Nanobody edits against a bacterial glyoxalase

Target, a bacterial glyoxalase: MPRVVHFELGAKQPEKAVEFYCRVFGWEVQKWDGAEPYWLITTGLNSEPGINGGIMEAGPNRSGTINTINVPSVDDYIEKIINYGGKVIAPKMAIDQVGYLAYCEDTEGNLFGIMEMDQDAQ

Starting nanobody, numbered sequentially along the chain: QVQLQESGGGLVQPGGSLRLSCAASGSISSFIFTGWYRQAPGKQRELVAAINSFGGKGYADSVKGRFTISRDNAKNTVYLQMNSLKPEDTAVYYCTAAEWFSPDKYWGQGTQVTVSS

Predicted complex (target, then binder):
């Protein structure tokens, strides 16, 4: 059953936002080792109910949250999304040895991700 | 407002290679994806290749194995290396991008690629 499994928080000042959530909620943070300004967020133990996420840079006048829903097939759910009036914003892309990811817009203009886990993705 | 500028198109013989470039006016790390679409005369615009900020890549079946998308964050530029070009690859190639937390896409003006002897 498809569920929200990941969240992205957009921030104008990502390091300040990371500090806030770490101090208030005790979340664990790992800065992505690369050129991208992205912070991986762990909100609890794998055995606890909840989801993990990330914090990233947003444009100067933008903030918000993007949820990612796990699906058994990105191709099948893209078709369903379009059939029910949604749109594909970022096409299906393979993240090597992790899975497939796409970003869509619902009928109200809200962005969300869909992800299919697949260790053979390439 | 983000501006995208394509370059690198031209006339090439079948089997040849071209590299397209797309320079962005802002940091490409703020994009949910950057990609290339193409439109041949009388056809609908179709995806060629896309890359996201997590290193995810997508290719149309017709170009997989021949085209490679890559990015250079320091230069705010995305590249499409096109090898083993075929007459069917003849089209206007458009760079596109979308920003995180906004559904709007930006498009470049397009660059012509013609594969012909």

All structures and binding effects here are computed rather than measured, and may be mistaken.

The first candidate is A50E+F101L+K105M. Binder A50 touches target P91 and M93, binder F101 lies against target L9, G10, M56, A58 and G64 to I66, and binder K105 hydrogen-bonds to the backbone of target I89. In our computational screen, the edits are predicted to weaken binding greatly, and are dropped. No reliable pose emerges, so the cause is unclear.

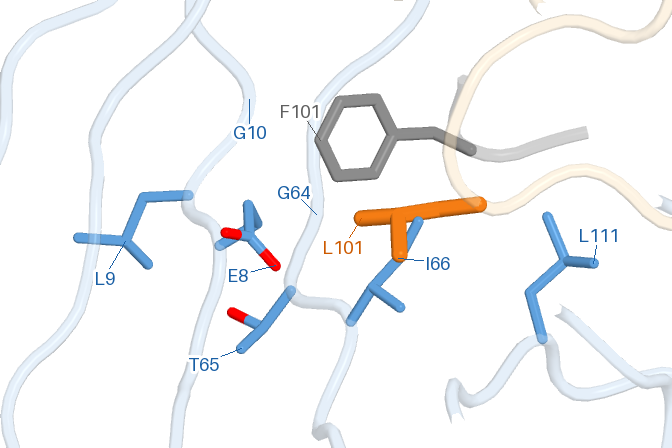
F101L overlaid on the earlier pose near target G10 and I66, with the old side chain gray, the new one orange and target residues blue. Only one of the repeated predictions is pictured each time, with dashes for its possible hydrogen bonds; the text counts only contacts that most of the models share.

In G55R+P103F, CDR2 residue G55 grazes target A94, while CDR3 residue P103 rests on target I89 and E105. With both edits in place, predicted binding stays about level, and the baseline stands. The arginine reaches target W32 and the phenylalanine meets target G109 and L111, perhaps only offsetting the contacts given up.

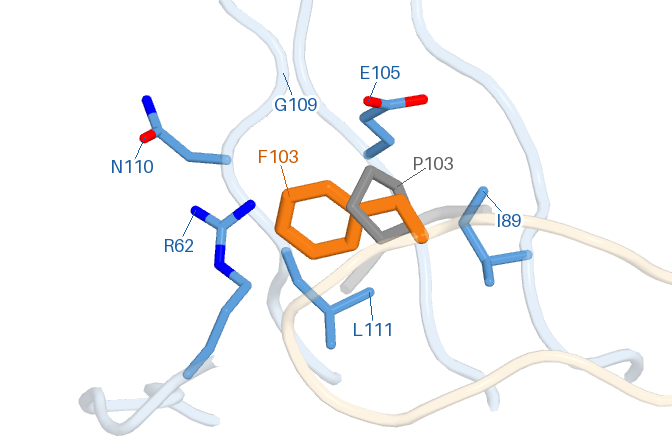
P103F near target I89, E105, G109 and L111.

F54M+E99P replaces a CDR2 ring lying against target W32, Y38 and L101, and a CDR3 glutamate paired with target R62. When the pair is modeled, the complex is strongly destabilized, so neither edit is kept. There is no dependable pose, but losing aromatic packing or the salt bridge could each be costly.

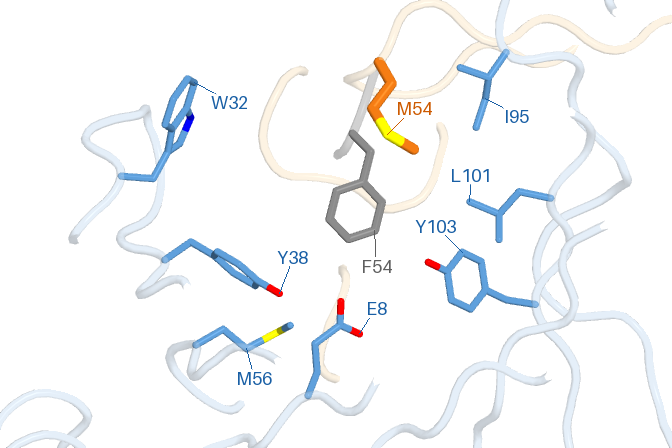
F54M near target W32, Y38 and L101.

Next is S29H+F33W+S102P. Binder S29 skims target E36 and P37, F33 covers target I89 to P91 and M93, and S102 touches target R62. The screen predicts much weaker binding, and the edits are discarded. The model finds no convincing placement, leaving the reason open.

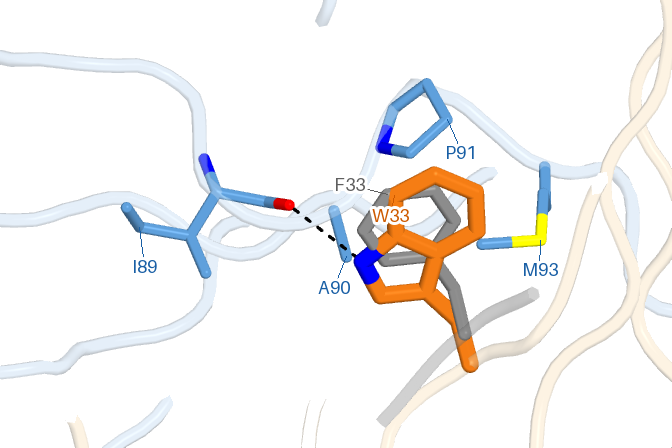
F33W near target I89, A90, P91 and M93.

I32F+G56M+G58E changes a CDR1 isoleucine resting on target A90 and Y103, and two CDR2 glycines that lightly brush the target stretch from K92 to I95. With these in place, predicted binding falls sharply and the baseline holds. Every edit adds bulk, so crowding is plausible, though no trustworthy pose confirms it.

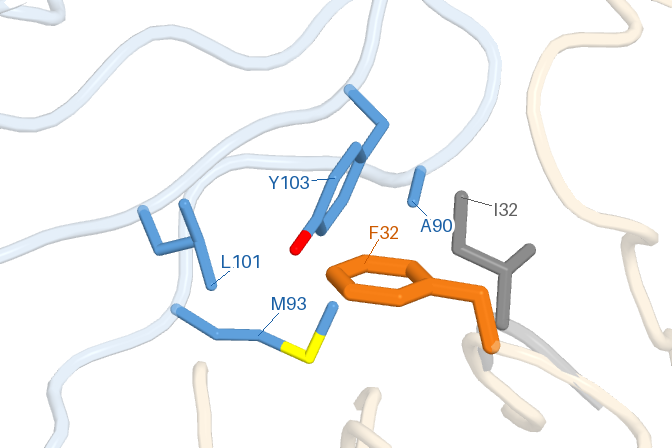
I32F overlaid on the earlier pose near target A90 and Y103.

I32L+G56A+S102P revisits the binder positions facing target A90 and Y103, M93 to I95, and R62, respectively. When it is modeled, the complex is destabilized, and the candidate is set aside. The pose is again uncertain, and the loss cannot be assigned to one edit.

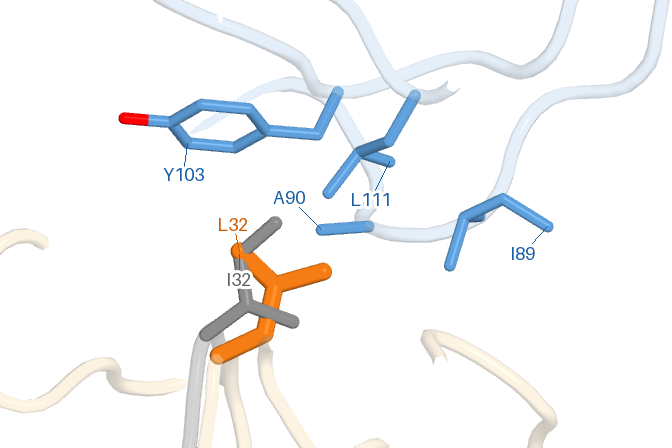
I32L near target A90 and Y103.

P103S changes only the CDR3 proline against target I89 and E105. In the screen it is predicted to strengthen binding, and it becomes the baseline. The serine hydrogen-bonds to target E105, while binder A50 loses touch with target P91. A small hydroxyl side chain probably suits this acidic neighbor, and the loop may also relax without proline.

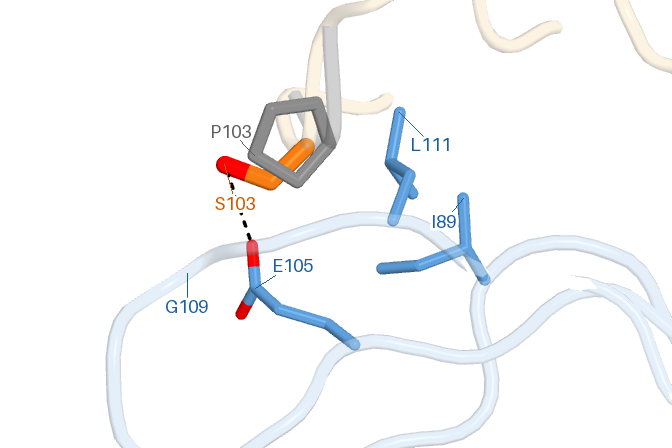
P103S near target I89 and E105.

I32M+S53G alters the CDR1 residue on target A90 and Y103 and the CDR2 serine on target E36. With the pair in place, predicted binding rises, and both join the baseline. M32 keeps the same partners, and G53 only skirts target W32 and E36. Binder A50, F54 and F101 pick up target P91, E36 and E8, respectively. The interface may settle more snugly, but neither edit can be credited alone.

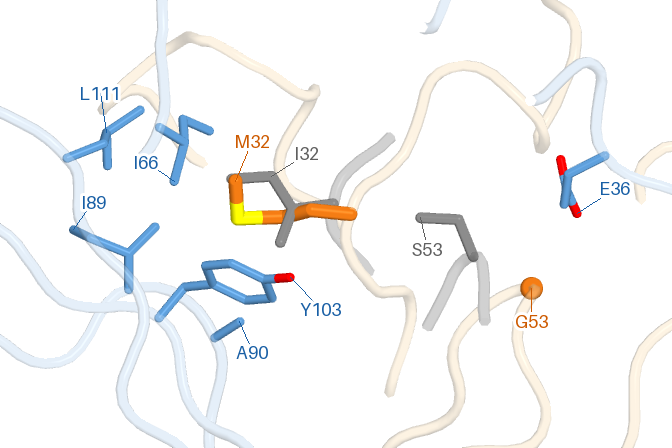
I32M+S53G near target E36, A90 and Y103.

S102Y replaces a CDR3 serine that now only grazes target R62, I89 and L111. When it is modeled, the complex is severely destabilized, so the serine stays. No reliable pose results, and a broad, rigid ring may simply not fit here.

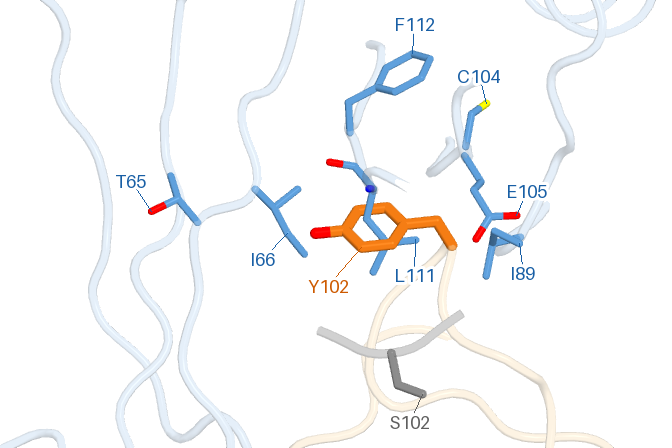
S102Y overlaid on the earlier pose near target I89 and L111.

In F33A+F54Y, binder F33 starts on target A90, P91 and M93, and F54 on target W32, E36 and Y38. The pair is predicted to weaken binding greatly and is dropped. A33 retains only target A90, and binder K105 loses its backbone hydrogen bond to target I89. Y54 bonds to target E8 and lies on Y38 and L101, away from W32. Both the lost hydrophobic cover and the shifted ring may contribute.

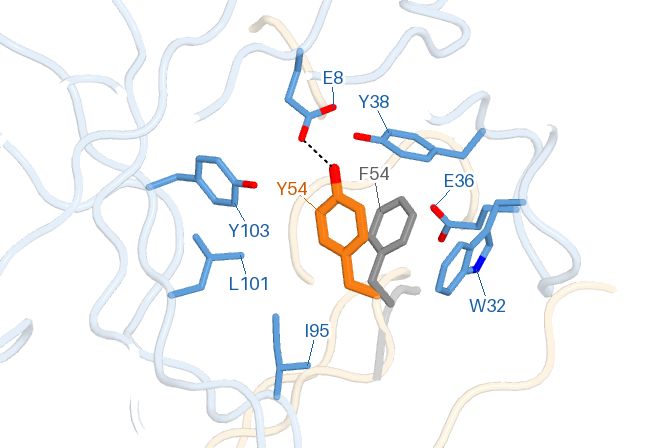
F54Y near target E8, W32, Y38 and L101.

F54M+F101Y changes that CDR2 ring together with the CDR3 ring lying across target E8 to G10, M56, A58 and G64 to I66. With both in place, predicted binding falls steeply, and neither is kept. M54 shifts to target I95 and L101. Y101 bonds to the backbone of target G64 but leaves E8 to G10 and M56. Binder S103 and K105 lose their hydrogen bonds, suggesting that CDR3 is displaced.

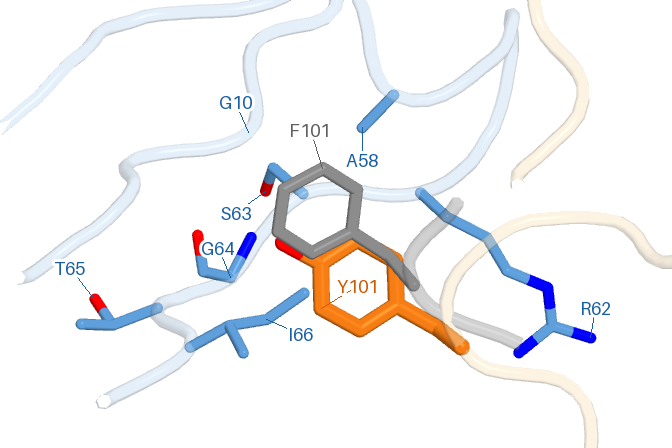
F101Y near target A58, S63, G64 and I66.

G56I adds a branched side chain where CDR2 brushes target M93, A94 and I95. When it is modeled, the complex is destabilized, and the glycine stays. I56 makes fuller contact with those residues, but binder N52 loses target M93. The loop may need glycine's compactness or backbone freedom more than extra packing.

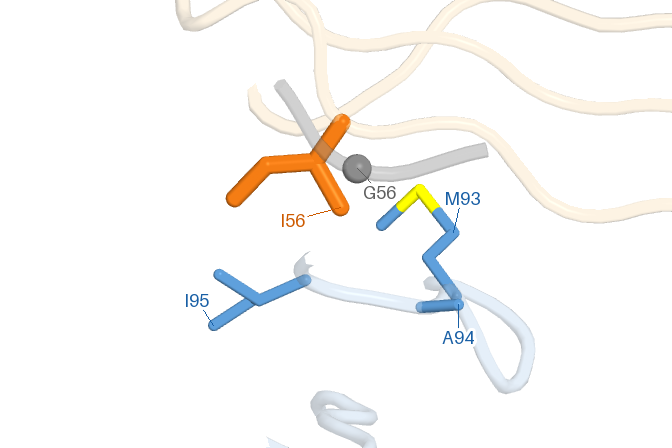
G56I near target M93, A94 and I95.

F54Y+G55L edits the CDR2 ring on target W32, E36 and Y38, and the glycine skimming target A94 and I95. The screen predicts much weaker binding, so the baseline is unchanged. Y54 again bonds to target E8 and leaves W32, while L55 hardly reaches target A94. The hydroxyl may draw the ring out of its preferred seat, although that edit is not tested alone.

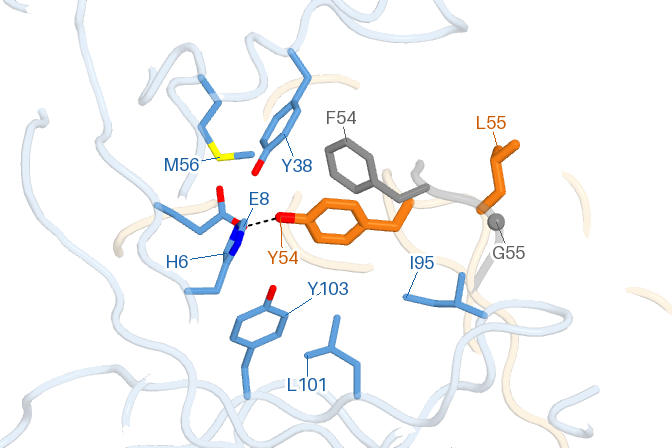
F54Y+G55L near target E8, Y38, I95 and L101.

F101H changes only the CDR3 ring spanning target E8 to G10, M56, A58 and G64 to I66. With it in place, predicted binding falls sharply, and it is discarded. H101 touches only target R62, the binder's E99 salt bridge breaks, and its S103 hydrogen bond disappears. A smaller, polar ring apparently cannot anchor the loop in this largely nonpolar site.

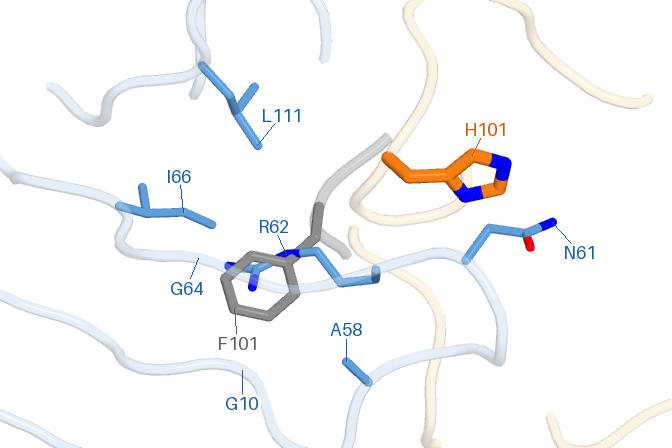
F101H near target G10, A58, R62 and I66.

S102R lengthens the CDR3 residue grazing target R62, I89 and L111. When it is modeled, the complex is essentially unaffected, and the edit is not adopted. The flexible arginine lies against target R62, where the added contact may be canceled by repulsion between like charges.

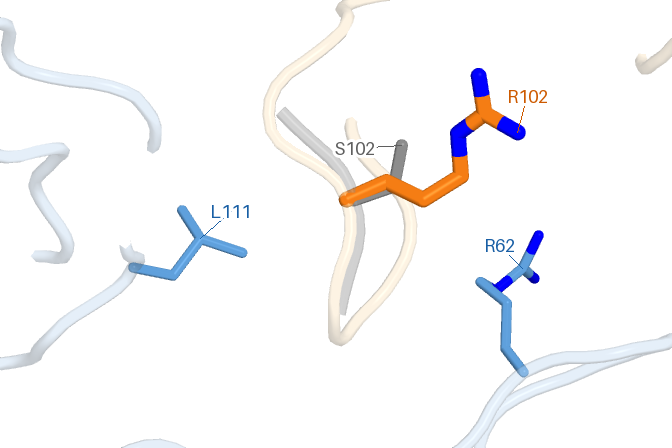
S102R near target R62 and L111.

G56N+F101Y changes the CDR2 glycine beside target M93 to I95 and the CDR3 ring over target G10, M56 and I66. The pair is predicted to weaken binding greatly and is dropped. N56 meets target A94 and I95, and Y101 keeps most of the old packing while bonding to the backbone of target E8 and G10. These contacts do not explain the loss, though burying a hydroxyl or giving up the glycine could.

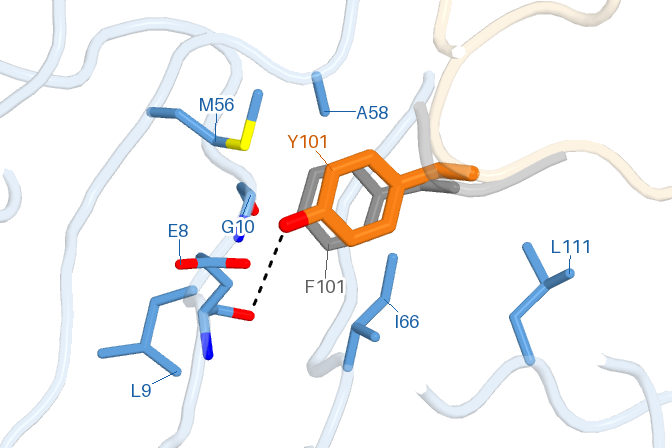
F101Y near target E8, G10, M56 and I66.

In G53F+S102T+D104E, binder G53 skirts target W32 and E36, S102 grazes target R62, I89 and L111, and D104 has no lasting contact. With these edits in place, predicted binding rises, and all enter the baseline. F53 nestles against target W32, E36, Y38 and M56, and binder F54 regains target L101, although framework R71 loses its salt bridge to target E36. T102 and E104 add no contacts, so the new aromatic packing is the likeliest reason, but it is not isolated.

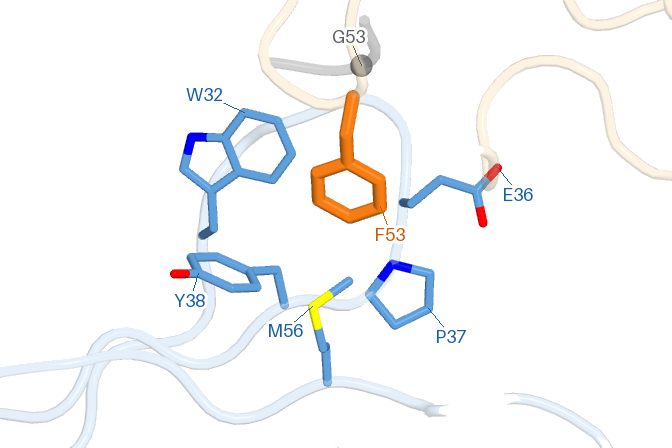
G53F near target W32, E36, Y38 and M56.

S103T adds a methyl group to the CDR3 serine bonded to target E105. When it is modeled, the complex is about as stable as before, and the serine stays. T103 rests on target I89, E105 and L111 without the hydrogen bond, so packing can apparently stand in for it.

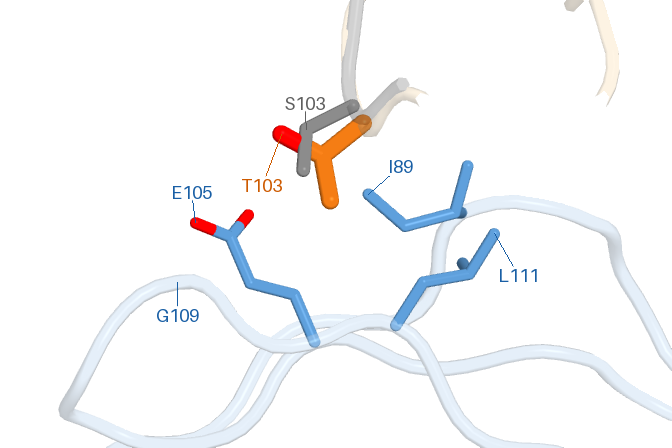
S103T near target I89, E105 and L111.

The best design is I32M+S53F+S102T+P103S+D104E relative to the start. It has a confidently modeled interface and is predicted to bind far better: QVQLQESGGGLVQPGGSLRLSCAASGSISSFMFTGWYRQAPGKQRELVAAINFFGGKGYADSVKGRFTISRDNAKNTVYLQMNSLKPEDTAVYYCTAAEWFTSEKYWGQGTQVTVSS

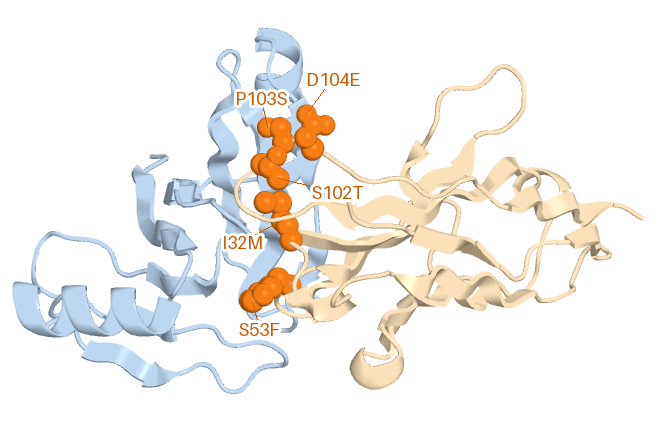
The final complex, with the target pale blue, the binder pale orange and side chains that differ from the start as orange spheres.

The predictions favor a binder built on hydrophobic, mostly aromatic contacts. In CDR3, F101 covers target G10, M56, A58 and G64 to I66, beside W100 on target M56, I66 and Y103. In CDR2, F53 and F54 meet target W32 and Y38. In CDR1, M32 and F33 cover target A90, P91, M93 and Y103. Polar contacts complete the site: binder E99 pairs with target R62, K57 and K105 bond to the target backbone at A94 and I89, and S27 and S29 bond to target E36. Binder position 103 favors a small hydroxyl residue, serine or threonine, beside target E105.

The predictions argue against histidine at binder position 101, tyrosine at 102 and isoleucine in place of G56, each tested alone. Every other candidate that replaces binder F33, F54, G56 or F101, or puts proline at 102, also fares worse in the models, though those edits come in combination. An added hydrogen bond or contact is not enough if it unseats the packing already there.